# Fitting a helical minibinder to an acylphosphatase

The surface that this binder covers on acylphosphatase from Radiobacillus comprises a glycine-rich loop, the helix that follows it, a neighboring loop bearing proline and phenylalanine, and the end of the chain. The binder has 91 residues and meets this surface with three helices.

Target sequence: MISQHIVVHGKVQGVGFRATAQLKAKSYGLNGWVKNTNDGNVEMVVEGPEEDVEAFKSVIMEGLNPFAKVSKLEVIDQLEVSRFDDFQIKY

Starting binder sequence: EEEEEKAAEKEEEKEEEKVGEGGSLEERIERIIRRYARRFRVAVRIFMKIMKEKNMPPSEARKQIRNLRREFIYDMRSEIREAIEEYEEAQ

Computed backbone of the complex, before any changes:
């Protein structure tokens, strides 16, 4: 189990990125949250088995839809496991 | 499906090129609404593919579509609010 704090850079706001990320995270059995940042990026915390977290990050980098253009995924911190029980969109 | 997504992407590129041509606040808001409706329609198709591949129960699928709609409405309202604020500052 790992927990990572991630910022996704690119054209990722206003394109359905957060809802698609939530759907994908749930399909991998991952928990945490996702939100927009004030500077136009997407921030998330992703918690789960390391191999599933890494697979999820790869899917994010490939883009989630044709309007989302991910330029960079940055892991800004590795956190202590908080044992989230869902994956929420925060506003 | 893929051809419709590419056509929607091209239409959005054309609309973005026109943003600098001016227009009333009402026309700007109408462009915002059209852009978000287009993006939402494409995102729904992507969601349906994912949920079909995962054999998602209909009740959960409806919940996921509601979440997607909520995200799009939230972002659209924020962009309209910004457009109104910018218009008022220019007065």
């Amino acid at each position: 189990m790992i927990s990572q704090h991630i910022v996704v850079h690119g054209k990722v706001q206003g394109v359905g990125f957060r809802a698609t990320a939530q759907l994908k995270a749930k399909s991998y059995g991952l928990n945490g949250w996702v939100k927009n940042t004030n500077d136009g990026n997407v921030e998330m915390v992703v918690e789960g088995p390391e191999e599933d977290v890494e697979a999820f990050k790869s899917v994010i980098m490939e883009g989630l839809n044709p309007f989302a253009k991910v330029s960079k995924l940055e892991v800004i911190d590795q956190l202590e496991v908080s044992r989230f029980d869902d994956f929420q969109i925060k506003y | 499906e893929e051809e419709e997504e590419k056509a929607a992407e091209k239409e959005e590129e054309k609309e973005e090129e026109k943003v600098g041509e001016g227009g009333s606040l009402e026309e700007r808001i109408e462009r915002i609404i059209r852009r978000y409706a287009r993006r939402f329609r494409v995102a729904v198709r992507i969601f349906m593919k994912i949920m079909k591949e995962k054999n998602m129960p209909p009740s959960e699928a409806r919940k996921q579509i509601r979440n997607l709609r909520r995200e799009f409405i939230y972002d659209m309202r924020s962009e309209i609010r910004e457009a109104i604020e910018e218009y008022e500052e220019a007065q």

All structures and outcomes here are computed, with no measured affinities behind them. Each step makes substitutions in the incumbent, the best design so far, and is judged against it. Substitutions always refer to the binder.

## Helix 2 and its neighbors

Step 1 makes A43L/K54L in helix 2. A43 has no lasting contact with the target, and K54 only grazes target S27. The variant is predicted to bind better and becomes the incumbent. L43 reaches target N65 and F67, while L54 settles against target S27. Leucine plausibly fills space that alanine leaves empty and offers a better nonpolar surface than lysine, although the two contributions cannot be separated.

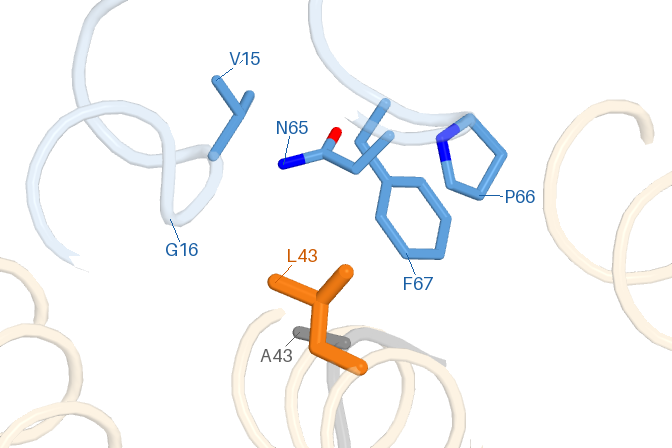
A43L beside target N65, P66 and F67, with the old side chain in gray, the new one in orange and target residues in blue. In every panel, a dashed line is a polar contact in that particular model; some don't hold up in repeat predictions, and the text doesn't count them.

Step 2 tries V42L/E71Y. V42 rests on target F67. E71, in helix 3, lies against target G16 and R18, forms a salt bridge with R18 and hydrogen-bonds to the backbone of R18 and A19. This variant is far less likely to bind, by the model, and is discarded. No reliable complex emerges, so new contacts cannot be read. Tyrosine may be too bulky for the glutamate's site, or leucine may crowd target F67.

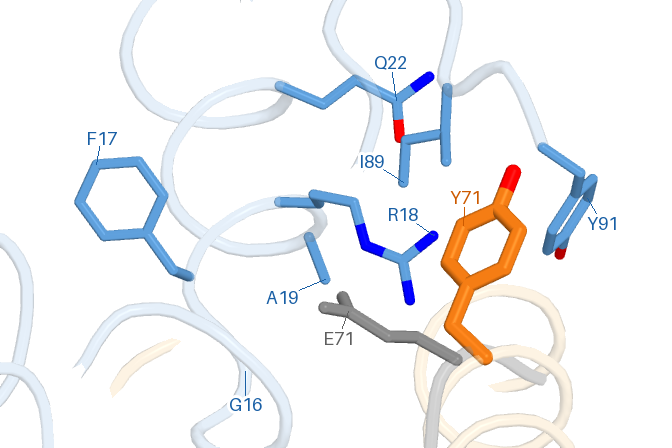
E71Y with target G16, R18, A19 and Y91.

In step 3, E9L/Y74K replaces a helix 1 glutamate that touches target P66 and a helix 3 tyrosine with no persistent partner. Predicted binding is essentially unchanged, and the incumbent stays. L9 touches target P66 and F67, and K74 meets target Y91. Added contacts evidently need not bring a gain, perhaps because these lie at the exposed rim.

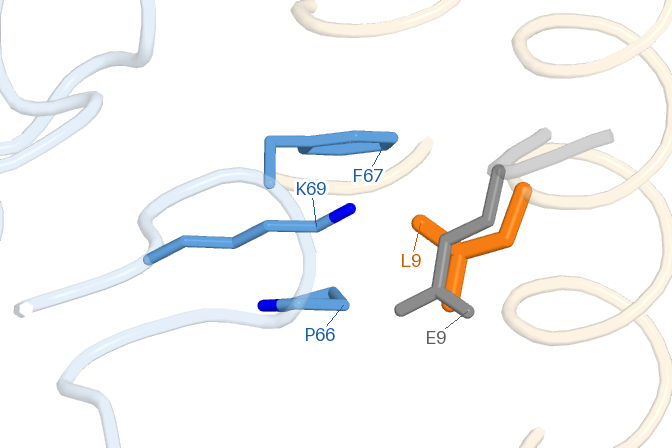
E9L near target P66, F67 and K69.

## Helix 3 at the glycine-rich loop and arginine

Step 4 introduces R70Q/E71I. R70 leans on target Y91, and E71 holds target R18 and the adjoining backbone. The pair is expected to leave affinity about where it is and is not kept. Q70 hardly reaches Y91, while I71 makes nonpolar contact with target R18, A19, I89 and Y91. This packing may offset the lost polar bonds, so an acid at position 71 appears replaceable.

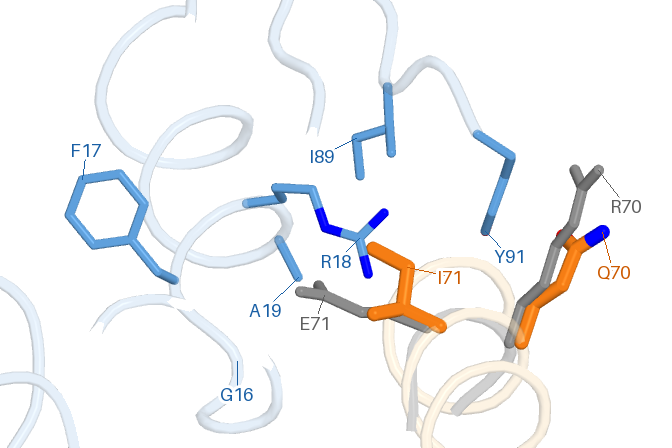
E71I and R70Q with target R18, A19, I89 and Y91.

Step 5, E9K/E71D, reverses the charge beside target P66 and shortens the acid paired with target R18. These substitutions are predicted to stabilize the complex, and both are carried forward. K9 still touches P66. D71 retains the salt bridge and the hydrogen bond to the target A19 backbone, and its own backbone bonds to target Y91. Binder D75 also gains a hydrogen bond to target N36. The shorter acid may let helix 3 seat more snugly, though K9 could share the credit.

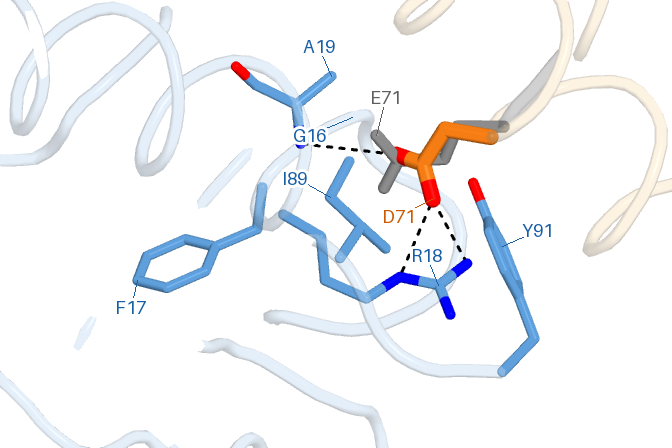
E71D with target R18, A19 and Y91.

Step 6 combines E60I/F72Y in helix 3. E60 only brushes target K26, whereas F72 covers target V15 and G16. The design is predicted to bind worse and is set aside. I60 finds no regular partner, and Y72 retains just a faint contact with G16. The added hydroxyl may push the ring off this close-fitting loop, though removing an acid near target K26 could also cost something.

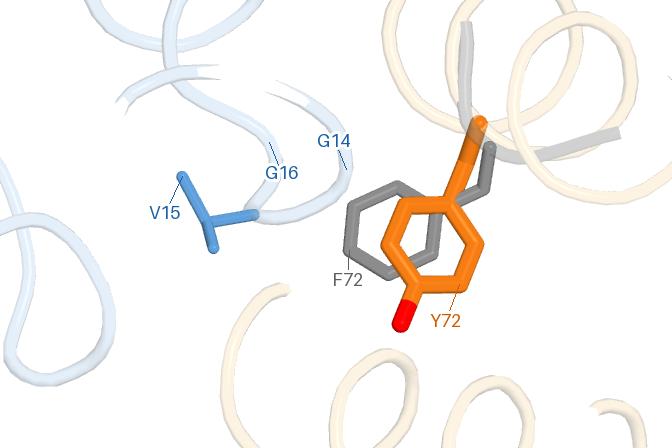
F72Y over target G14, V15 and G16.

## The nonpolar center and its borders

Step 7 is I46W/L54H, altering helix 2 residues that lie on target P66 and S27, respectively. By the model, binding is about as likely as before, so the incumbent stands. W46 spans target N65 and P66, and H54 still meets S27. Both sites seem open enough to accept a ring without rewarding it.

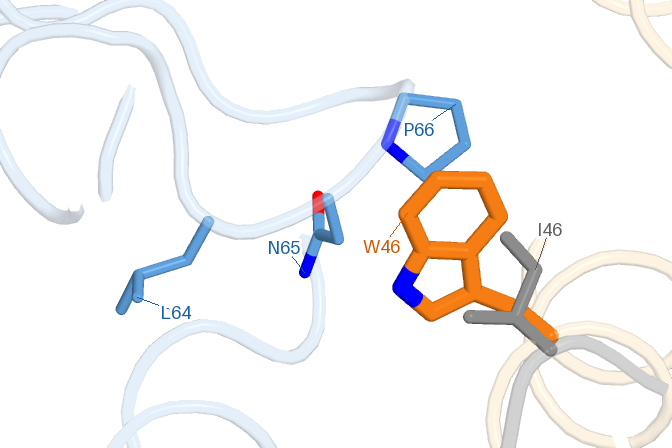
I46W beside target N65 and P66.

Step 8 makes R39K/F47D. R39 hydrogen-bonds to the target G14 backbone and rests on target F67, despite the like charge of target K11 nearby. F47 covers A19, T20 and L23 of the target helix. The substitutions are expected to reduce affinity sharply and are dropped. The model cannot place this binder with confidence. Putting a charge on a largely nonpolar patch is probably costly, and lysine may also fail to reproduce arginine's hydrogen bond.

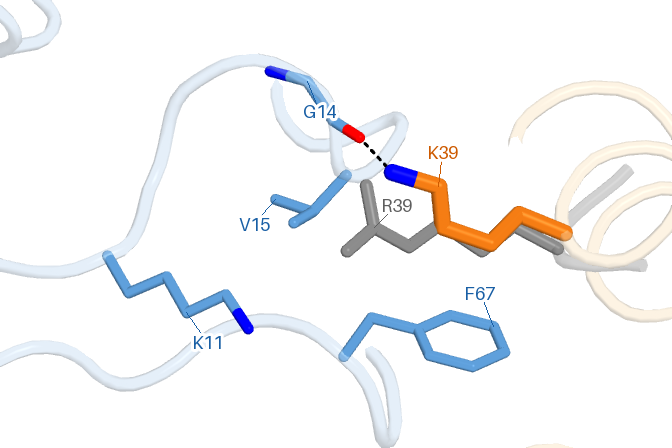
R39K with target K11, G14, V15 and F67.

In step 9, M56Q/Q64R changes a loop methionine that skims target L23 and a helix 3 glutamine that rests on it. The result is less likely to bind, by the model, and is not retained. Q56 makes no lasting contact. R64 still meets L23 but brings a positive charge close to target K26, and binder N67 loses its hydrogen bond to target Q22. Charge repulsion is a reasonable explanation.

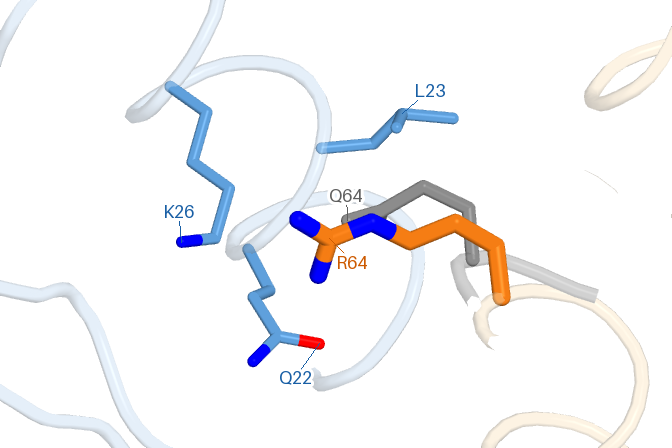
Q64R with target Q22, L23 and K26.

Step 10 tests L68V/R70W, where L68 touches target A19 and R70 touches target Y91. The pair is predicted to destabilize the complex substantially, leaving the incumbent in place. V68 still reaches A19, but W70 has no consistent partner, and binder D71 no longer nestles against target R18 and A19. Since glutamine at position 70 is tolerated in step 4, the smaller valine or the bulky tryptophan may be unseating helix 3.

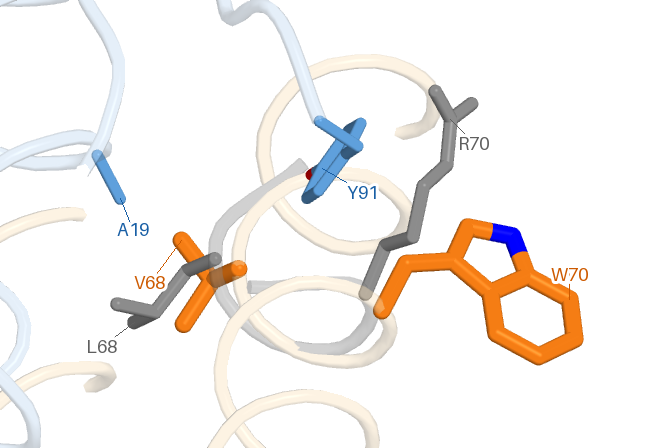
L68V and R70W with target A19 and Y91.

## Where helices 2 and 3 share the target

Step 11 applies L43W/D71E. In the incumbent, L43 fits among target G16, N65 and F67, while D71 engages target R18, A19 and Y91. The variant is predicted to bind much worse and is rejected. It yields no trustworthy binding arrangement. Glutamate at position 71 is compatible with the earlier complexes, so suspicion falls mainly on tryptophan overfilling the space at position 43.

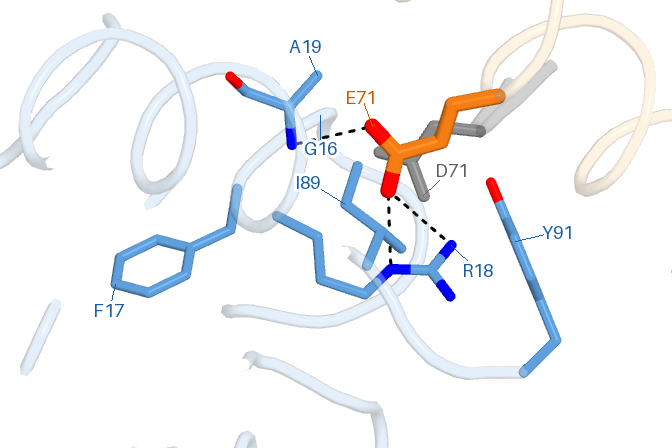
D71E with target G16, R18, A19 and Y91.

Step 12 makes E30R/Y74H. E30, in helix 2, has no regular target partner, and Y74 now lies against target Y91. No real change in affinity is expected, and neither substitution is kept. R30 remains out of contact, and H74 touches Y91 as tyrosine does. One ring apparently serves as well as the other.

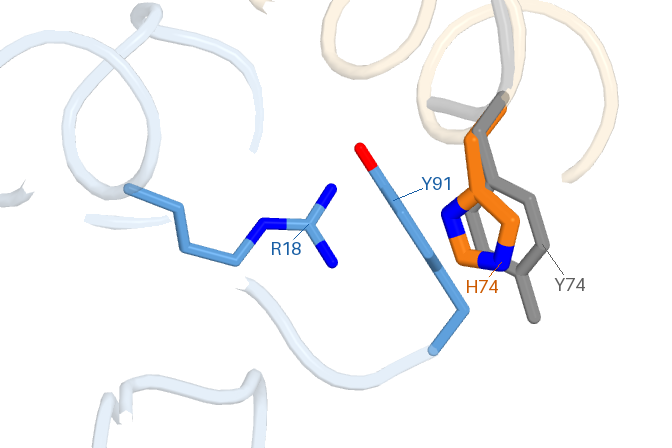
Y74H near target R18 and Y91.

Step 13, F47L/F72Y, alters the phenylalanine on target A19, T20 and L23 and the one on target V15 and G16. By the model, binding becomes much less likely, and the incumbent remains. L47 touches the same residues as F47, but Y72 loses hold of the loop. This echoes step 6 and suggests that the hydroxyl is unwelcome. The larger loss here may reflect leucine covering its patch less fully, though neither substitution is tested alone.

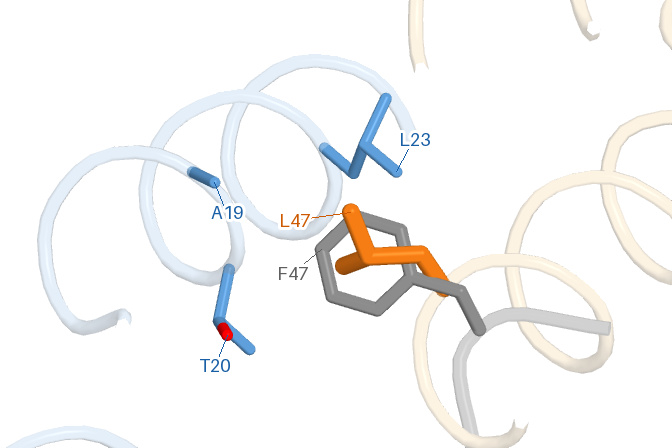
F47L against target A19, T20 and L23.

Step 14 introduces I46E/M56R at the isoleucine on target P66 and the methionine that grazes target L23. The complex is predicted to be about equally stable, and the pair is not adopted. E46 still touches P66, while R56 makes no sustained contact. With isoleucine, tryptophan and glutamate all tolerated, position 46 is probably partly exposed to solvent.

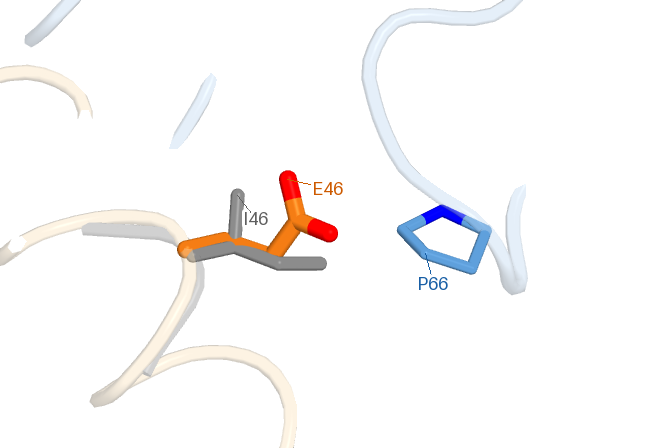
I46E beside target P66.

Step 15 tries L43M/D71Y, replacing the leucine among target G16, N65 and F67 and the aspartate paired with target R18. A large reduction in affinity is expected, and the variant is discarded. The model finds no dependable placement. Methionine is a fairly mild replacement for leucine, and tyrosine at position 71 also accompanies the collapse in step 2, so the large ring is the likelier cause.

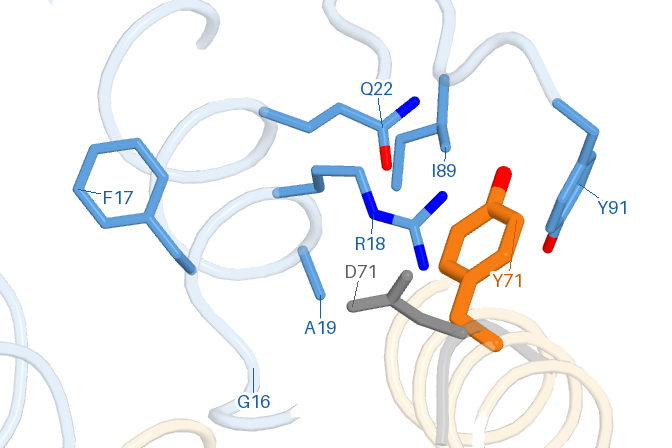
D71Y with target G16, R18, A19 and Y91.

Step 16 makes E5V/Y74D. E5, in helix 1, touches target P66, and Y74 touches target Y91. The design is predicted to bind better and becomes the new incumbent. V5 and D74 preserve these contacts, and D74 adds a salt bridge to target R18, joining binder D71 and D75. Binder K9 gains a hydrogen bond to the target P66 backbone, and binder E60 pairs with target K26. Lysine and histidine at position 74 bring no predicted gain, which points toward the negative charge, although valine may also suit the proline better than glutamate does.

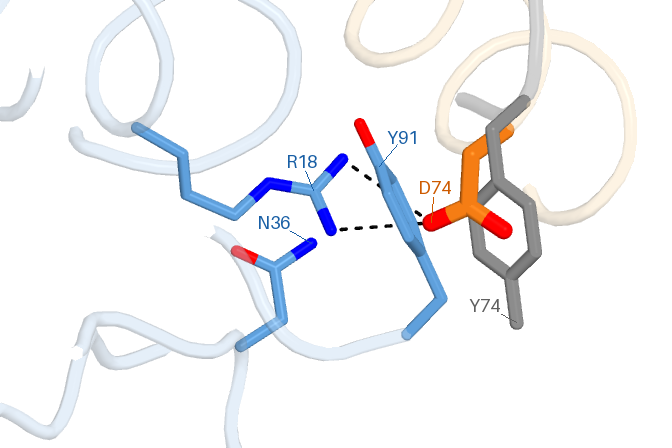
Y74D with target R18, N36 and Y91.

## Helix 3 along the target helix

Step 17 is Q64I/N67H. Q64 lies on target L23, and N67 hydrogen-bonds to target Q22. The substitutions are predicted to destabilize the complex and are left behind. H67 keeps the hydrogen bond and adds contact with target I89, but I64 touches target K26 instead of L23, and the salt bridge from binder E60 to K26 disappears. Those losses may outweigh what histidine adds.

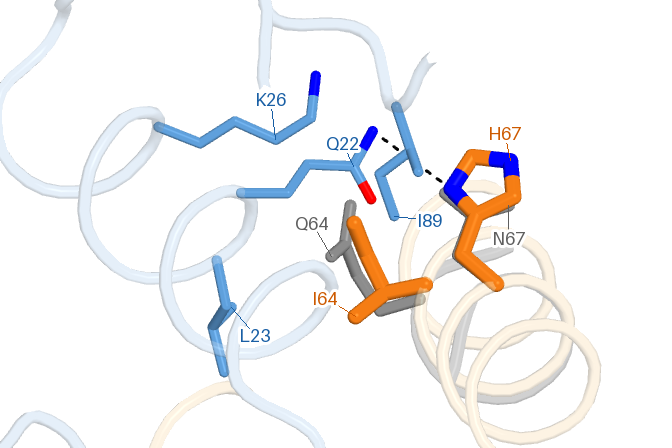
N67H and Q64I with target Q22, L23, K26 and I89.

Step 18, Q64F/I65L, changes the same glutamine on target L23 and an adjacent isoleucine with no stable target contact. Predicted binding holds level, so the incumbent is retained. F64 spreads across target Q22, L23 and K26, while L65 remains uninvolved. Unlike the variants with arginine or isoleucine at position 64, this one both keeps L23 covered and avoids a like charge, which may explain its tolerance.

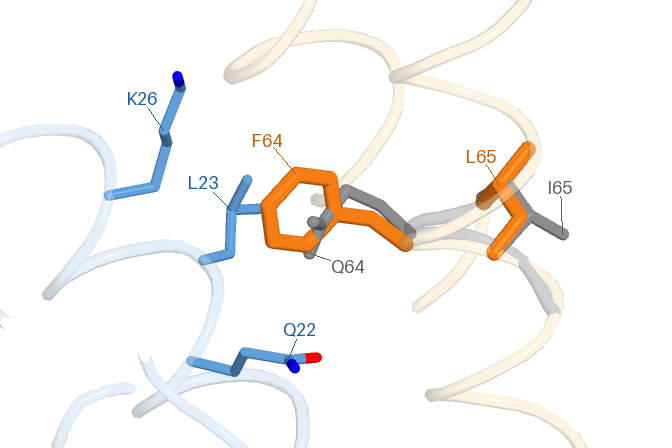
Q64F and I65L with target Q22, L23 and K26.

Step 19 makes N67D/E82K. N67 bonds to target Q22, and E82, farther along helix 3, has no consistent partner. By the model, the variant is neither more nor less likely to bind, and it is not kept. D67 preserves the hydrogen bond and K82 stays clear of the target, so little seems to change at the interface.

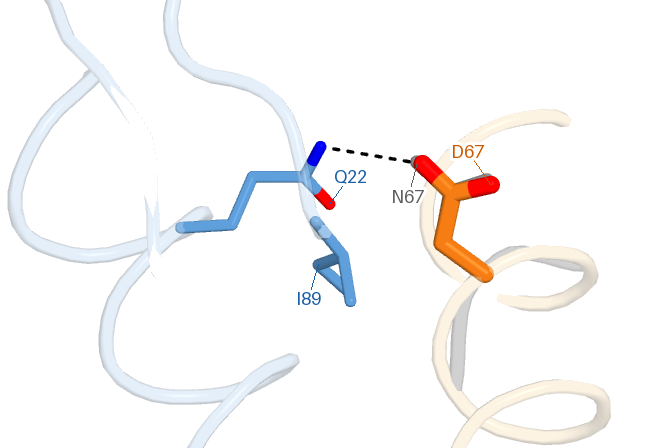
N67D near target Q22 and I89.

## The assembled interface

The best design overall is the incumbent from step 16, carrying E5V/E9K/A43L/K54L/E71D/Y74D. It is predicted to bind far better than the starting design, and its interface is modelled with confidence.

Final binder sequence: EEEEVKAAKKEEEKEEEKVGEGGSLEERIERIIRRYARRFRVLVRIFMKIMKELNMPPSEARKQIRNLRRDFIDDMRSEIREAIEEYEEAQ

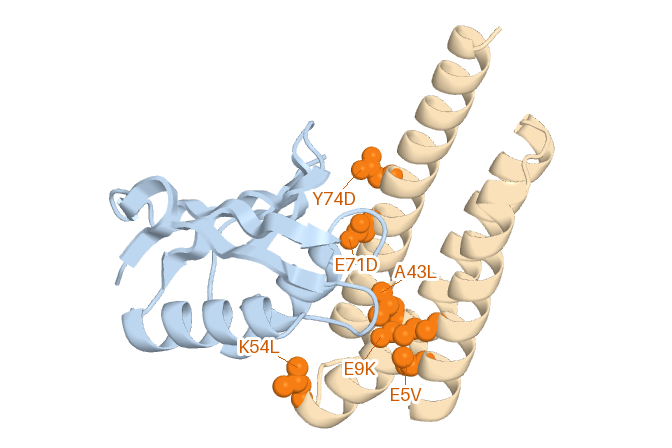
The whole final complex, with the target in pale blue, the binder in pale orange and side chains that differ from the start as orange spheres.

Because the substitutions come in pairs, individual preferences remain inferences. The predictions favor a closely fitted nonpolar center, with binder L43 against target N65 and F67, binder F47 across target A19, T20 and L23, binder L68 on target A19, and binder F72 on target V15 and G16. Beside it, they favor short acids at binder positions 71, 74 and 75 around target R18, and an arginine at binder position 39 that bonds to the target G14 backbone. Toward the edge, binder position 64 does best with an uncharged side chain that covers target L23, and position 67 suits a small hydrogen-bonding partner for target Q22. Binder positions 9, 46 and 54 accept varied chemistry.

The predictions argue against tryptophan at binder position 43, tyrosine at 71 or 72, a smaller or charged residue at 47, the L68V/R70W pair, and a positive charge at 64 beside target K26.